The target is an XRE-family HTH domain DNA-binding transcriptional regulator.

Target sequence: MGNNENERLKLIRKALGYSQLDFAQSIGLTQGGYSDIERGKNGLSGKVKLMLINIHKININYLEKNQGEMFFIETPPDQPEVVNTTSDPNAGSDTKDRMIELLQADIKRLNAERDLYIELLQAKDKTIAALERQLKK

Starting binder sequence: SRLEERIERIIRRIVKAIMRIHRRVNGPEALTKEQIRALAAAIGRFVETGDEAGLRATLRKVFGDAYKDPDGIEMVEALMDLIRELKEAIHAL

A model of the two together, with the target as the first chain:
């Protein structure tokens, strides 16, 4: 059985780390409808392909033609995500306290994401160094 | 180089996958530094030596509630595929 759009879609979902349910919801499909596409029972519509490009930034040439990489090149995660806030002097204190709480939680999540990325880069560097030592015999 | 850029892209996907699983099973709280270090160490050991059993033990410890439903299990298996891709990319370098 050859590599086709439906199998490449499964690879994309797995590369993004989604379950079928969560991935289907991200692109506006039911789990059953998505499962039928992934199994090859139904084809990928142009609407679904546009959702994949717009939401997940996939490379359509990979999906359609098995050419290139799954995704366009992305920058490393190096900036905290900032929640847009409105300065509203009429807002109650509960609203401002809730906004501060959400921003603090976002900062903590972004810091953890950055820390995980840094730790994995360090692990990669250590592994490369260990493999290079093995080659220098 | 192209291989180094590919490795970095795989690492970013692994990070995003870990964050998604964590959010699903542990809620909105951030990963702890202990969890981050355990994950990075287990992934590094797997990439270096192929210790999949150790990696899966660490994933079960950090994401245990993910194994309670088929969607969580599927997310963990997708993460394993990314980590295997990382191992292959590093060994090709």
């Amino acid at each position: 059985m050859g590599n086709n759009e439906n199998e490449r879609l499964k690879l994309i979902r797995k590369a993004l780390g989604y379950s079928q349910l969560d991935f289907a919801q991200s692109i506006g499909l039911t789990q059953g409808g998505y499962s039928d596409i992934e199994r090859g029972k139904n084809g990928l519509s142009g609407k679904v392909k546009l959702m994949l490009i717009n939401i997940h930034k996939i490379n359509i040439n990979y999906l359609e033609k098995n050419q290139g990489e799954m995704f366009f090149i992305e920058t490393p995660p190096d900036q905290p995500e900032v929640v847009n806030t409105t300065s509203d002097p009429n807002a109650g204190s509960d609203t401002k306290d809730r906004m501060i709480e959400l921003l603090q939680a976002d900062i903590k999540r972004l810091n953890a994401e950055r820390d995980l990325y840094i730790e994995l880069l360090q692990a990669k560097d250590k592994t490369i160094a260990a493999l290079e030592r093995q080659l220098k015999k | 180089s192209r291989l180094e850029e590919r490795i970095e892209r795989i690492i970013r996907r692994i990070v995003k996958a870990i964050m998604r699983i964590h959010r699903r099973v542990n809620g909105p709280e951030a990963l702890t530094k202990e969890q981050i270090r355990a994950l990075a160490a287990a992934i590094g050991r797997f990439v270096e030596t192929g210790d999949e059993a150790g990696l899966r033990a660490t994933l079960r410890k950090v994401f245990g509630d993910a194994y309670k439903d088929p969607d969580g299990i599927e997310m963990v298996e997708a993460l394993m595929d990314l980590i295997r891709e990382l191992k292959e990319a590093i060994h090709a370098l």

Every structure and binding outcome described here is a computational prediction, not a measurement.

What does Ile11Phe do to the starting binder, the first parent?

It is predicted to weaken binding greatly, and the parent is kept. Ile11, in the binder's first helix, nestles among the target's Tyr117, Leu120, Leu121 and Lys124. The mutant has no reliably predicted pose. Phenylalanine is also hydrophobic, so its large, rigid ring is the likely problem.

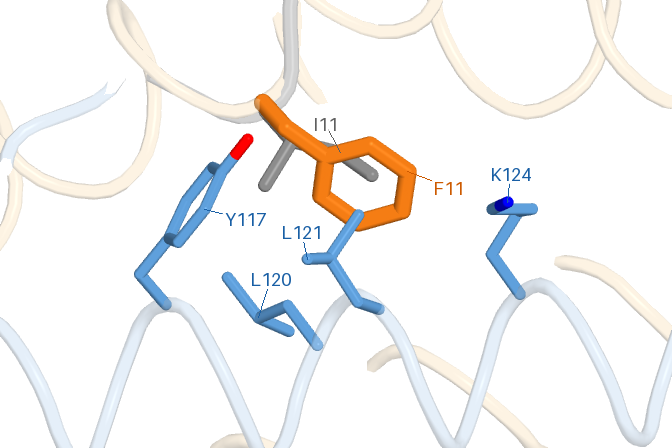
Ile11Phe overlaid on the parent's pose near Tyr117, Leu120, Leu121 and Lys124, with the old side chain gray, the new one orange and target residues blue. Dashes in these pictures mark polar contacts in a single prediction; the text follows the consensus of the predictions, so the two can differ.

How does Ile11Val/Lys16Arg fare?

This pair is expected to hurt, so it is dropped. The shorter Val11 keeps the target's Tyr117, Leu120 and Leu121 but loses Lys124. Arg16 retains lysine's positive charge, yet gives up the salt bridge to target Glu113, instead touching Thr75 and hydrogen bonding to the Pro76 backbone in a target loop. Either loss could matter.

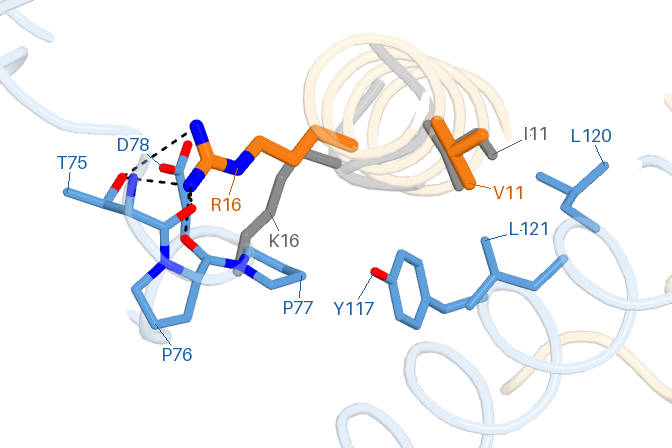
Ile11Val/Lys16Arg with target Thr75, Pro76, Tyr117, Leu120 and Leu121.

What happens with Ile18Leu/Ile36Gln?

Binding is predicted to weaken, and the parent stays. Leu18 meets target Leu116 just as isoleucine does. In the binder's second helix, Ile36 lies across the target's Ala112, Asp115, Leu116 and Glu119, whereas polar Gln36 keeps only Leu116. That lost packing may outweigh the contacts gained farther along the helix, though neither mutation is isolated.

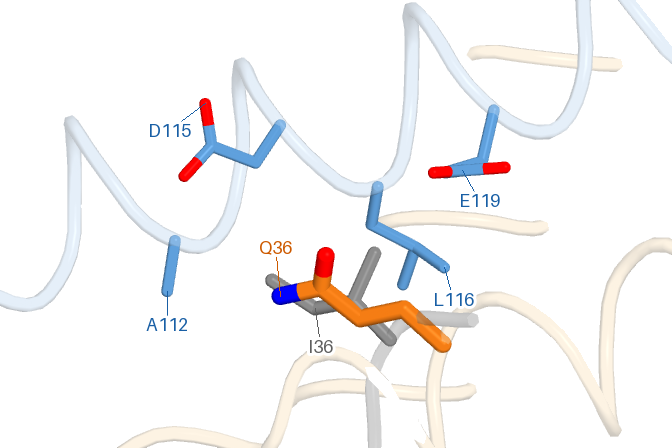
Ile36Gln with target Ala112, Asp115, Leu116 and Glu119.

What about Ile36Tyr/Ala40Lys/Val47Tyr?

The combination is predicted to be very harmful and is discarded. All three positions line the second helix, with the parent's Ile36 near target Leu116, Ala40 against Glu119 and Val47 against Thr127. Lysine might seem a good partner for Glu119, but no credible pose emerges. Enlarging all three side chains may hold the helices apart.

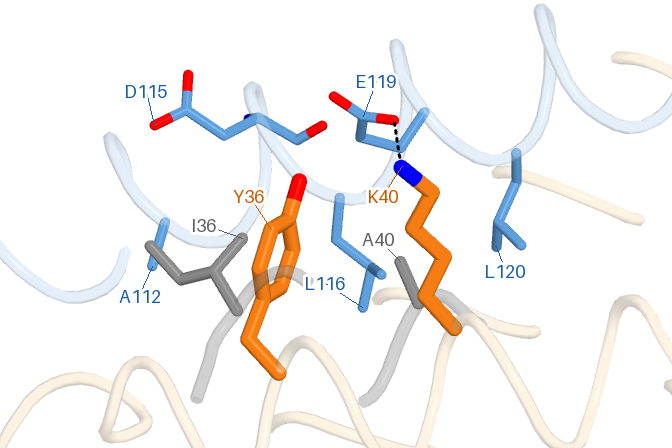
Ile36Tyr/Ala40Lys with target Ala112, Asp115, Leu116, Glu119 and Leu120.

What is the effect of Arg13Asn/Lys16Arg/Ala40Leu?

It is expected to hurt badly, so the parent remains. The binder's Arg13 has no lasting target contact to lose, but Lys16 pairs with target Glu113, and Ala40 sits against Glu119. Disturbing the salt bridge or crowding position 40 could be responsible; without a dependable pose, the cause stays open.

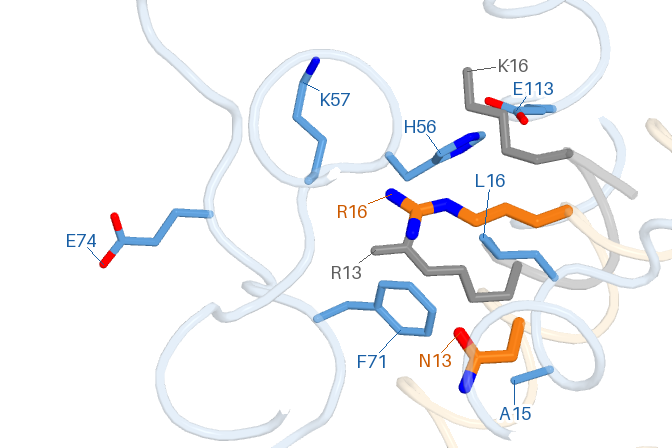
Lys16Arg/Arg13Asn with nearby target residues, including Lys57, Glu74 and Glu113.

How does Arg13Gln/Ala30Thr compare with the parent?

It is predicted to be harmless, but offers no clear gain and is not kept. Gln13, like the arginine, has no consistent partner. In the binder loop, Thr30 keeps alanine's contact with target Lys108 and adds Arg109. Brushing these long, flexible side chains seems to count for little.

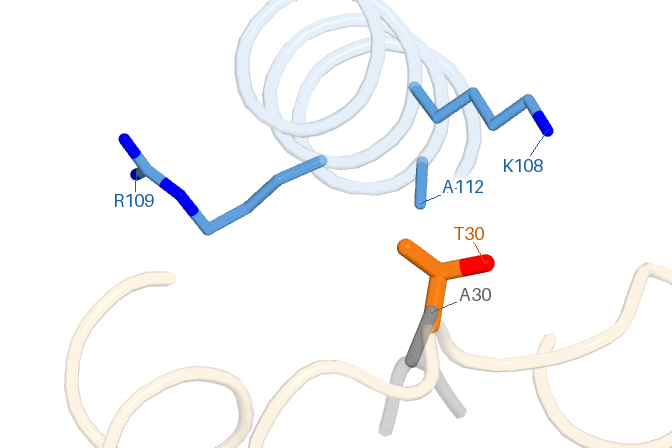
Ala30Thr with target Lys108, Arg109 and Ala112.

Where does Ile11Val/Arg24His/Glu74Gln lead?

Predicted binding is essentially unchanged, and the parent is retained. The pose shifts, and Val11 again loses target Lys124 while holding Tyr117, Leu120 and Leu121. Binder positions 24 and 74 make no firm contact before or after. Valine thus appears tolerable, which casts suspicion on Lys16Arg in the earlier Ile11Val/Lys16Arg mutant.

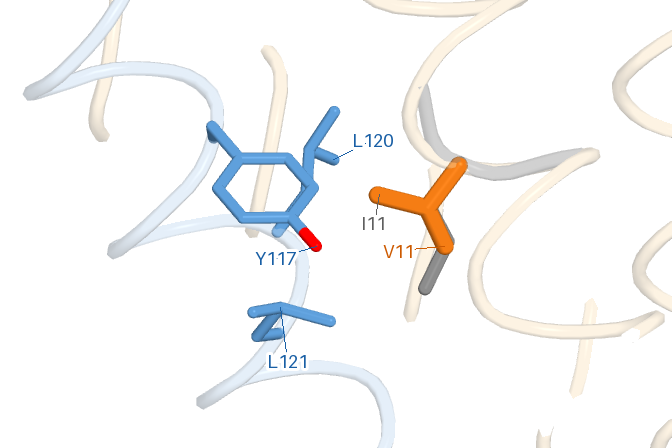
Ile11Val with target Tyr117, Leu120 and Leu121, the parent overlaid on the new pose.

What comes of Arg20Tyr/Ala30Glu/Leu31Met?

The set is expected neither to help nor to hurt, and is left behind. Arg20, in the first helix, only grazes target Leu16. In a shifted pose, Tyr20 reaches the target's Lys49, Leu50, Ile60 and Glu64, hydrogen bonding to the last. Glu30 adds target Arg109, while Met31 loses leucine's faint contacts with Ala112 and Leu116. The binder's Arg13 also nears target Lys57, and this repulsion may offset the gains.

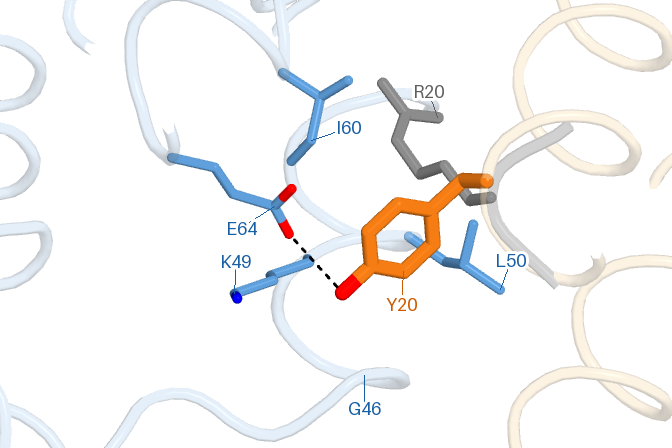
Arg20Tyr with target Gly46, Lys49, Leu50, Ile60 and Glu64, the parent overlaid on the new pose.

What does Arg12Trp/Glu48Leu do?

It is predicted to strengthen binding, and this mutant becomes the parent. The pose shifts, and Trp12, in the first helix, covers target Glu113 as well as the Tyr117 that arginine touches. In the second helix, Glu48 merely skims the target's Thr127 and Ala130, whereas Leu48 settles against both and Leu131. Each mutation trades a charge for hydrophobic surface that can be buried, so either or both may contribute.

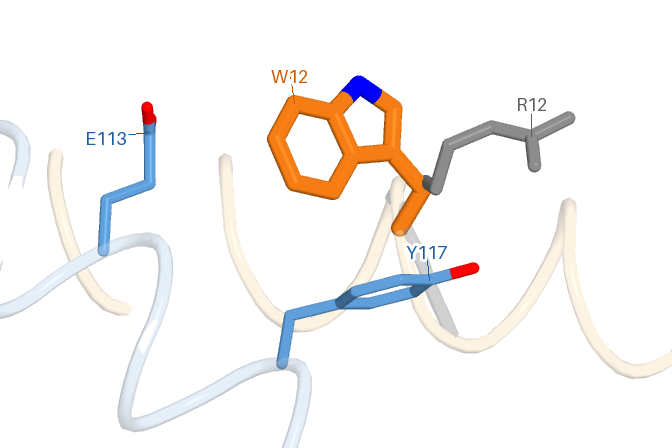
Arg12Trp with target Glu113 and Tyr117, the previous parent overlaid on the new pose.

How does the parent respond to Ile18Leu/Ala40Glu?

Binding is predicted to weaken sharply, with no trustworthy pose, and the pair is dropped. Leu18 preserved the contact with target Leu116 in an earlier mutant, so Glu40 is the stronger suspect: it puts a negative charge beside target Glu119. Yet the Lys40 and Leu40 mutants also fare badly, suggesting that size matters here, although each carries other mutations.

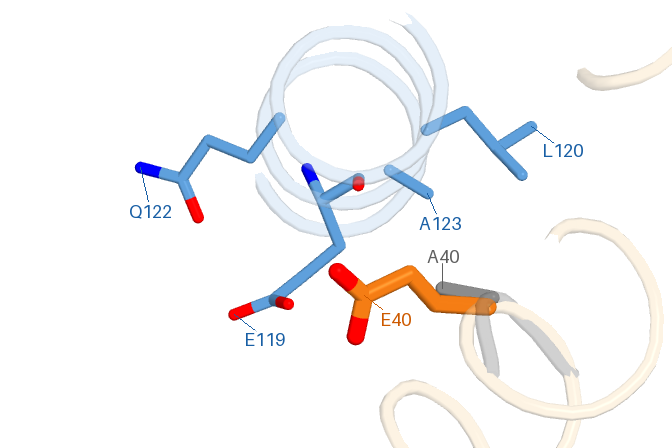
Ala40Glu overlaid on the parent's pose near target Glu119, Leu120, Gln122 and Ala123.

What follows from Val15Ile/Leu48Glu?

These mutations are predicted to be harmful and are not adopted. Ile15 adds target Glu113 to valine's Leu116 and Tyr117, but the binder's Trp12 loses Glu113 and Ile11 loses Lys124. Restoring Glu48 gives up target Leu131 and loosens the contact with Thr127 and Ala130. This fits a preference for leucine at 48, though the bulkier Ile15 may also disturb its neighbors.

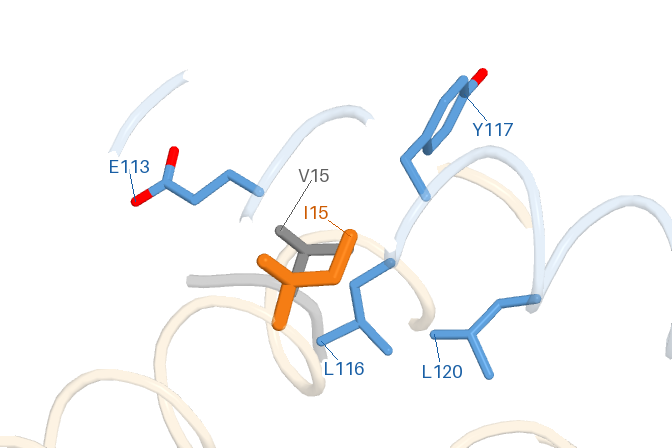
Val15Ile with target Glu113, Leu116, Tyr117 and Leu120.

How does Met19Gln/Ile90Val turn out?

It is expected to hurt, leaving the parent in place. Gln19 still touches target Glu113 but is more polar than methionine. In the binder's fourth helix, Ile90 rests on target Lys124, whereas the shorter Val90 makes only glancing contact with it and with Thr127, Ile128 and Leu131. Both mutations plausibly reduce hydrophobic burial.

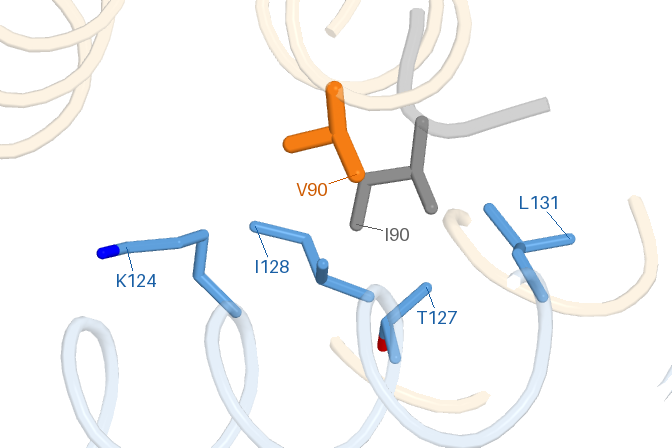
Ile90Val with target Lys124, Thr127, Ile128 and Leu131.

And Ile7Phe/Gly44Ala/Ile90Gln?

Much weaker binding is predicted, and the mutant is discarded. The parent's Ile7 and Ile90 both lean on target Lys124, whose long carbon chain suits aliphatic partners. In the shifted pose, Phe7 loses that contact and Gln90 keeps only a trace. Ala44, like glycine, lightly brushes target Ala123 and Thr127. Lost packing around Lys124 is a reasonable explanation, though no mutation is isolated.

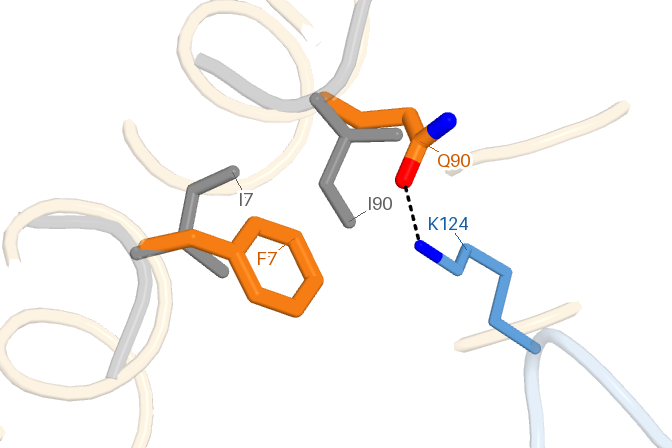
Ile90Gln/Ile7Phe with target Lys124, the parent overlaid on the new pose.

What does Ala30Pro do on its own?

It is predicted to be harmless, with no clear benefit, so the parent stands. Pro30 touches target Lys108 just as alanine does. Together with the threonine and glutamate mutants, this suggests a permissive loop position.

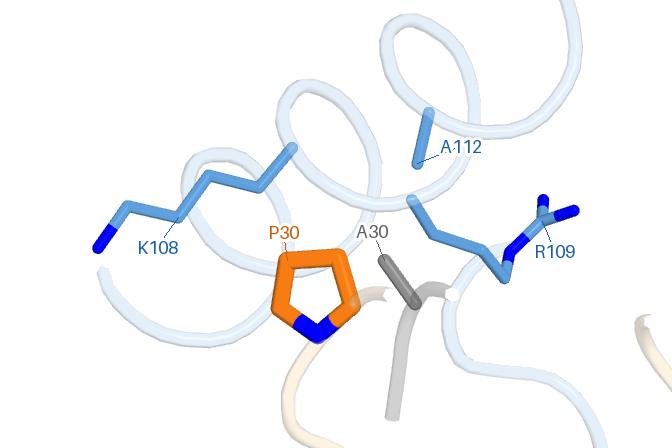
Ala30Pro with target Lys108, Arg109 and Ala112.

What about Ile36Tyr alone?

It is expected to hurt severely and is not kept. Tyr36 hydrogen bonds to target Asp115 and still touches Leu116 and Glu119, but Ala112 is lost and the pose shifts. The contacts alone do not explain so large an effect; the ring may fit poorly where compact isoleucine sits well. This mutation could be enough to account for the earlier Ile36Tyr/Ala40Lys/Val47Tyr result.

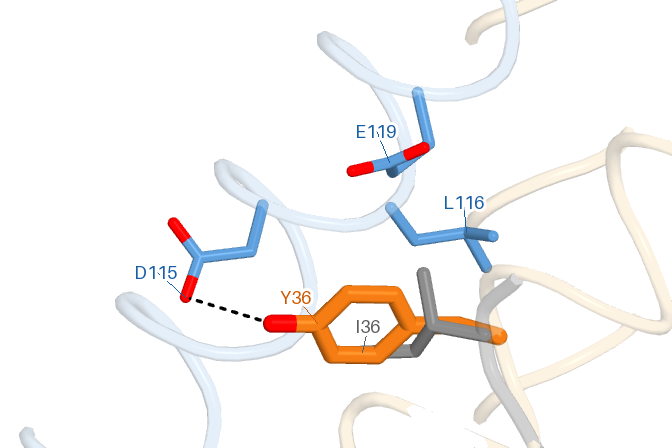
Ile36Tyr with target Asp115, Leu116 and Glu119, the parent overlaid on the new pose.

What is the effect of Arg20Phe?

This mutation is predicted to be helpful and gives the new parent. Arg20 has no stable partner, whereas Phe20 lies against the target's Gly46, Lys49, Leu50, Ile53 and Ile60, a largely hydrophobic patch that should suit an uncharged ring. The binder's Trp12 also gains target Phe72 and a hydrogen bond to the Ile73 backbone. Tyr20 reached much the same patch without a net gain, but had accompanying mutations and a different parent.

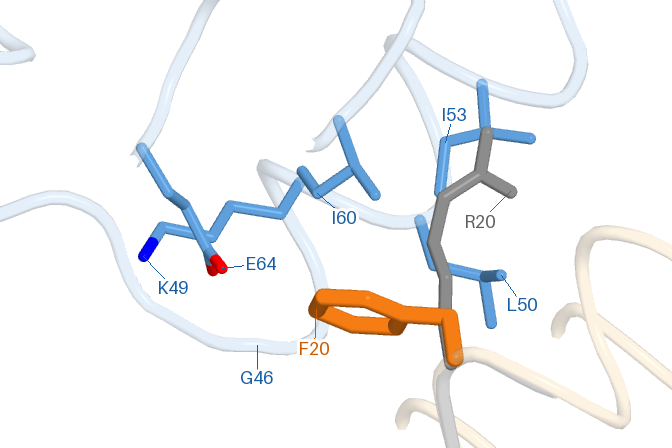
Arg20Phe with target Gly46, Lys49, Leu50, Ile53, Ile60 and Glu64, the previous parent overlaid on the new pose.

How does Ala30Pro/Ile43Leu/Ala78Ile fare?

It is predicted to strengthen binding, and all three mutations are carried forward. Pro30 keeps target Lys108, while Leu43 has less contact with Leu120 than isoleucine does. In the fourth helix, Ala78 touches only target Leu50, but Ile78 also reaches Lys47 and Met51. Elsewhere, binder Arg13 gains a hydrogen bond to target Asn54. Since Ala30Pro alone was neutral, fuller hydrophobic packing at 78 is the likeliest cause, though it is not tested separately.

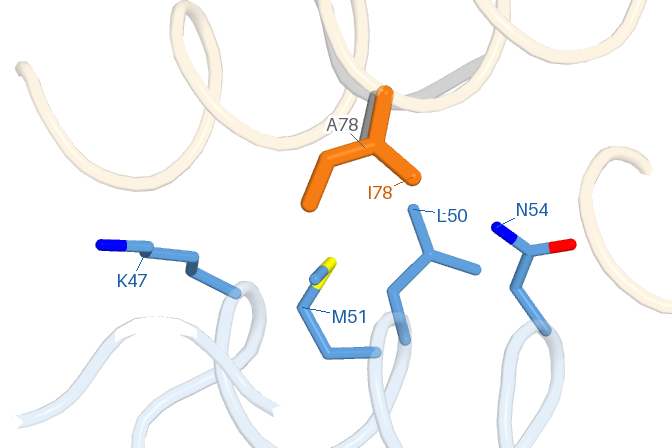
Ala78Ile with target Lys47, Leu50, Met51 and Asn54.

Which design is best overall?

It is this last mutant, which carries Arg12Trp/Arg20Phe/Ala30Pro/Ile43Leu/Glu48Leu/Ala78Ile. It is predicted to bind far more strongly than the starting design, with a confidently modelled interface.

Final binder sequence: SRLEERIERIIWRIVKAIMFIHRRVNGPEPLTKEQIRALAAALGRFVLTGDEAGLRATLRKVFGDAYKDPDGIEMVEILMDLIRELKEAIHAL

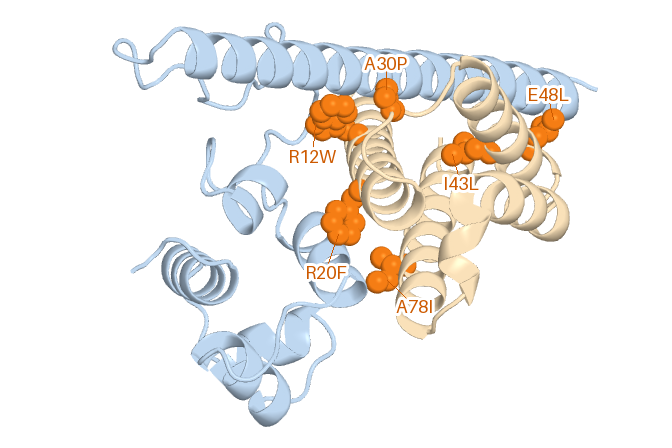
The final complex, with the target pale blue, the binder pale orange and side chains that differ from the start shown as orange spheres.

What does this target want from a binder?

The predictions favor hydrophobic coverage of two surfaces. Along the target helix from Lys108 to Leu131, they favor compact aliphatic side chains at binder positions 7, 11, 15, 18, 36 and 90, methionine at 19 and a small alanine at 40. Leucine suits 48, and tryptophan at 12 spans that helix and the loop around target Phe72. On the patch around target Leu50, they favor phenylalanine at 20 and probably isoleucine at 78. The binder's Lys16 and Lys33 supply salt bridges to target Glu113 and Asp115, while position 30 tolerates variety.

The predictions argue against aromatic rings at 11 and 36. Less certainly, since these came with other mutations, they disfavor large side chains at 40, arginine at 16, glutamate at 48, glutamine at 19 or 36, and anything that loosens the packing of 7 and 90 around target Lys124.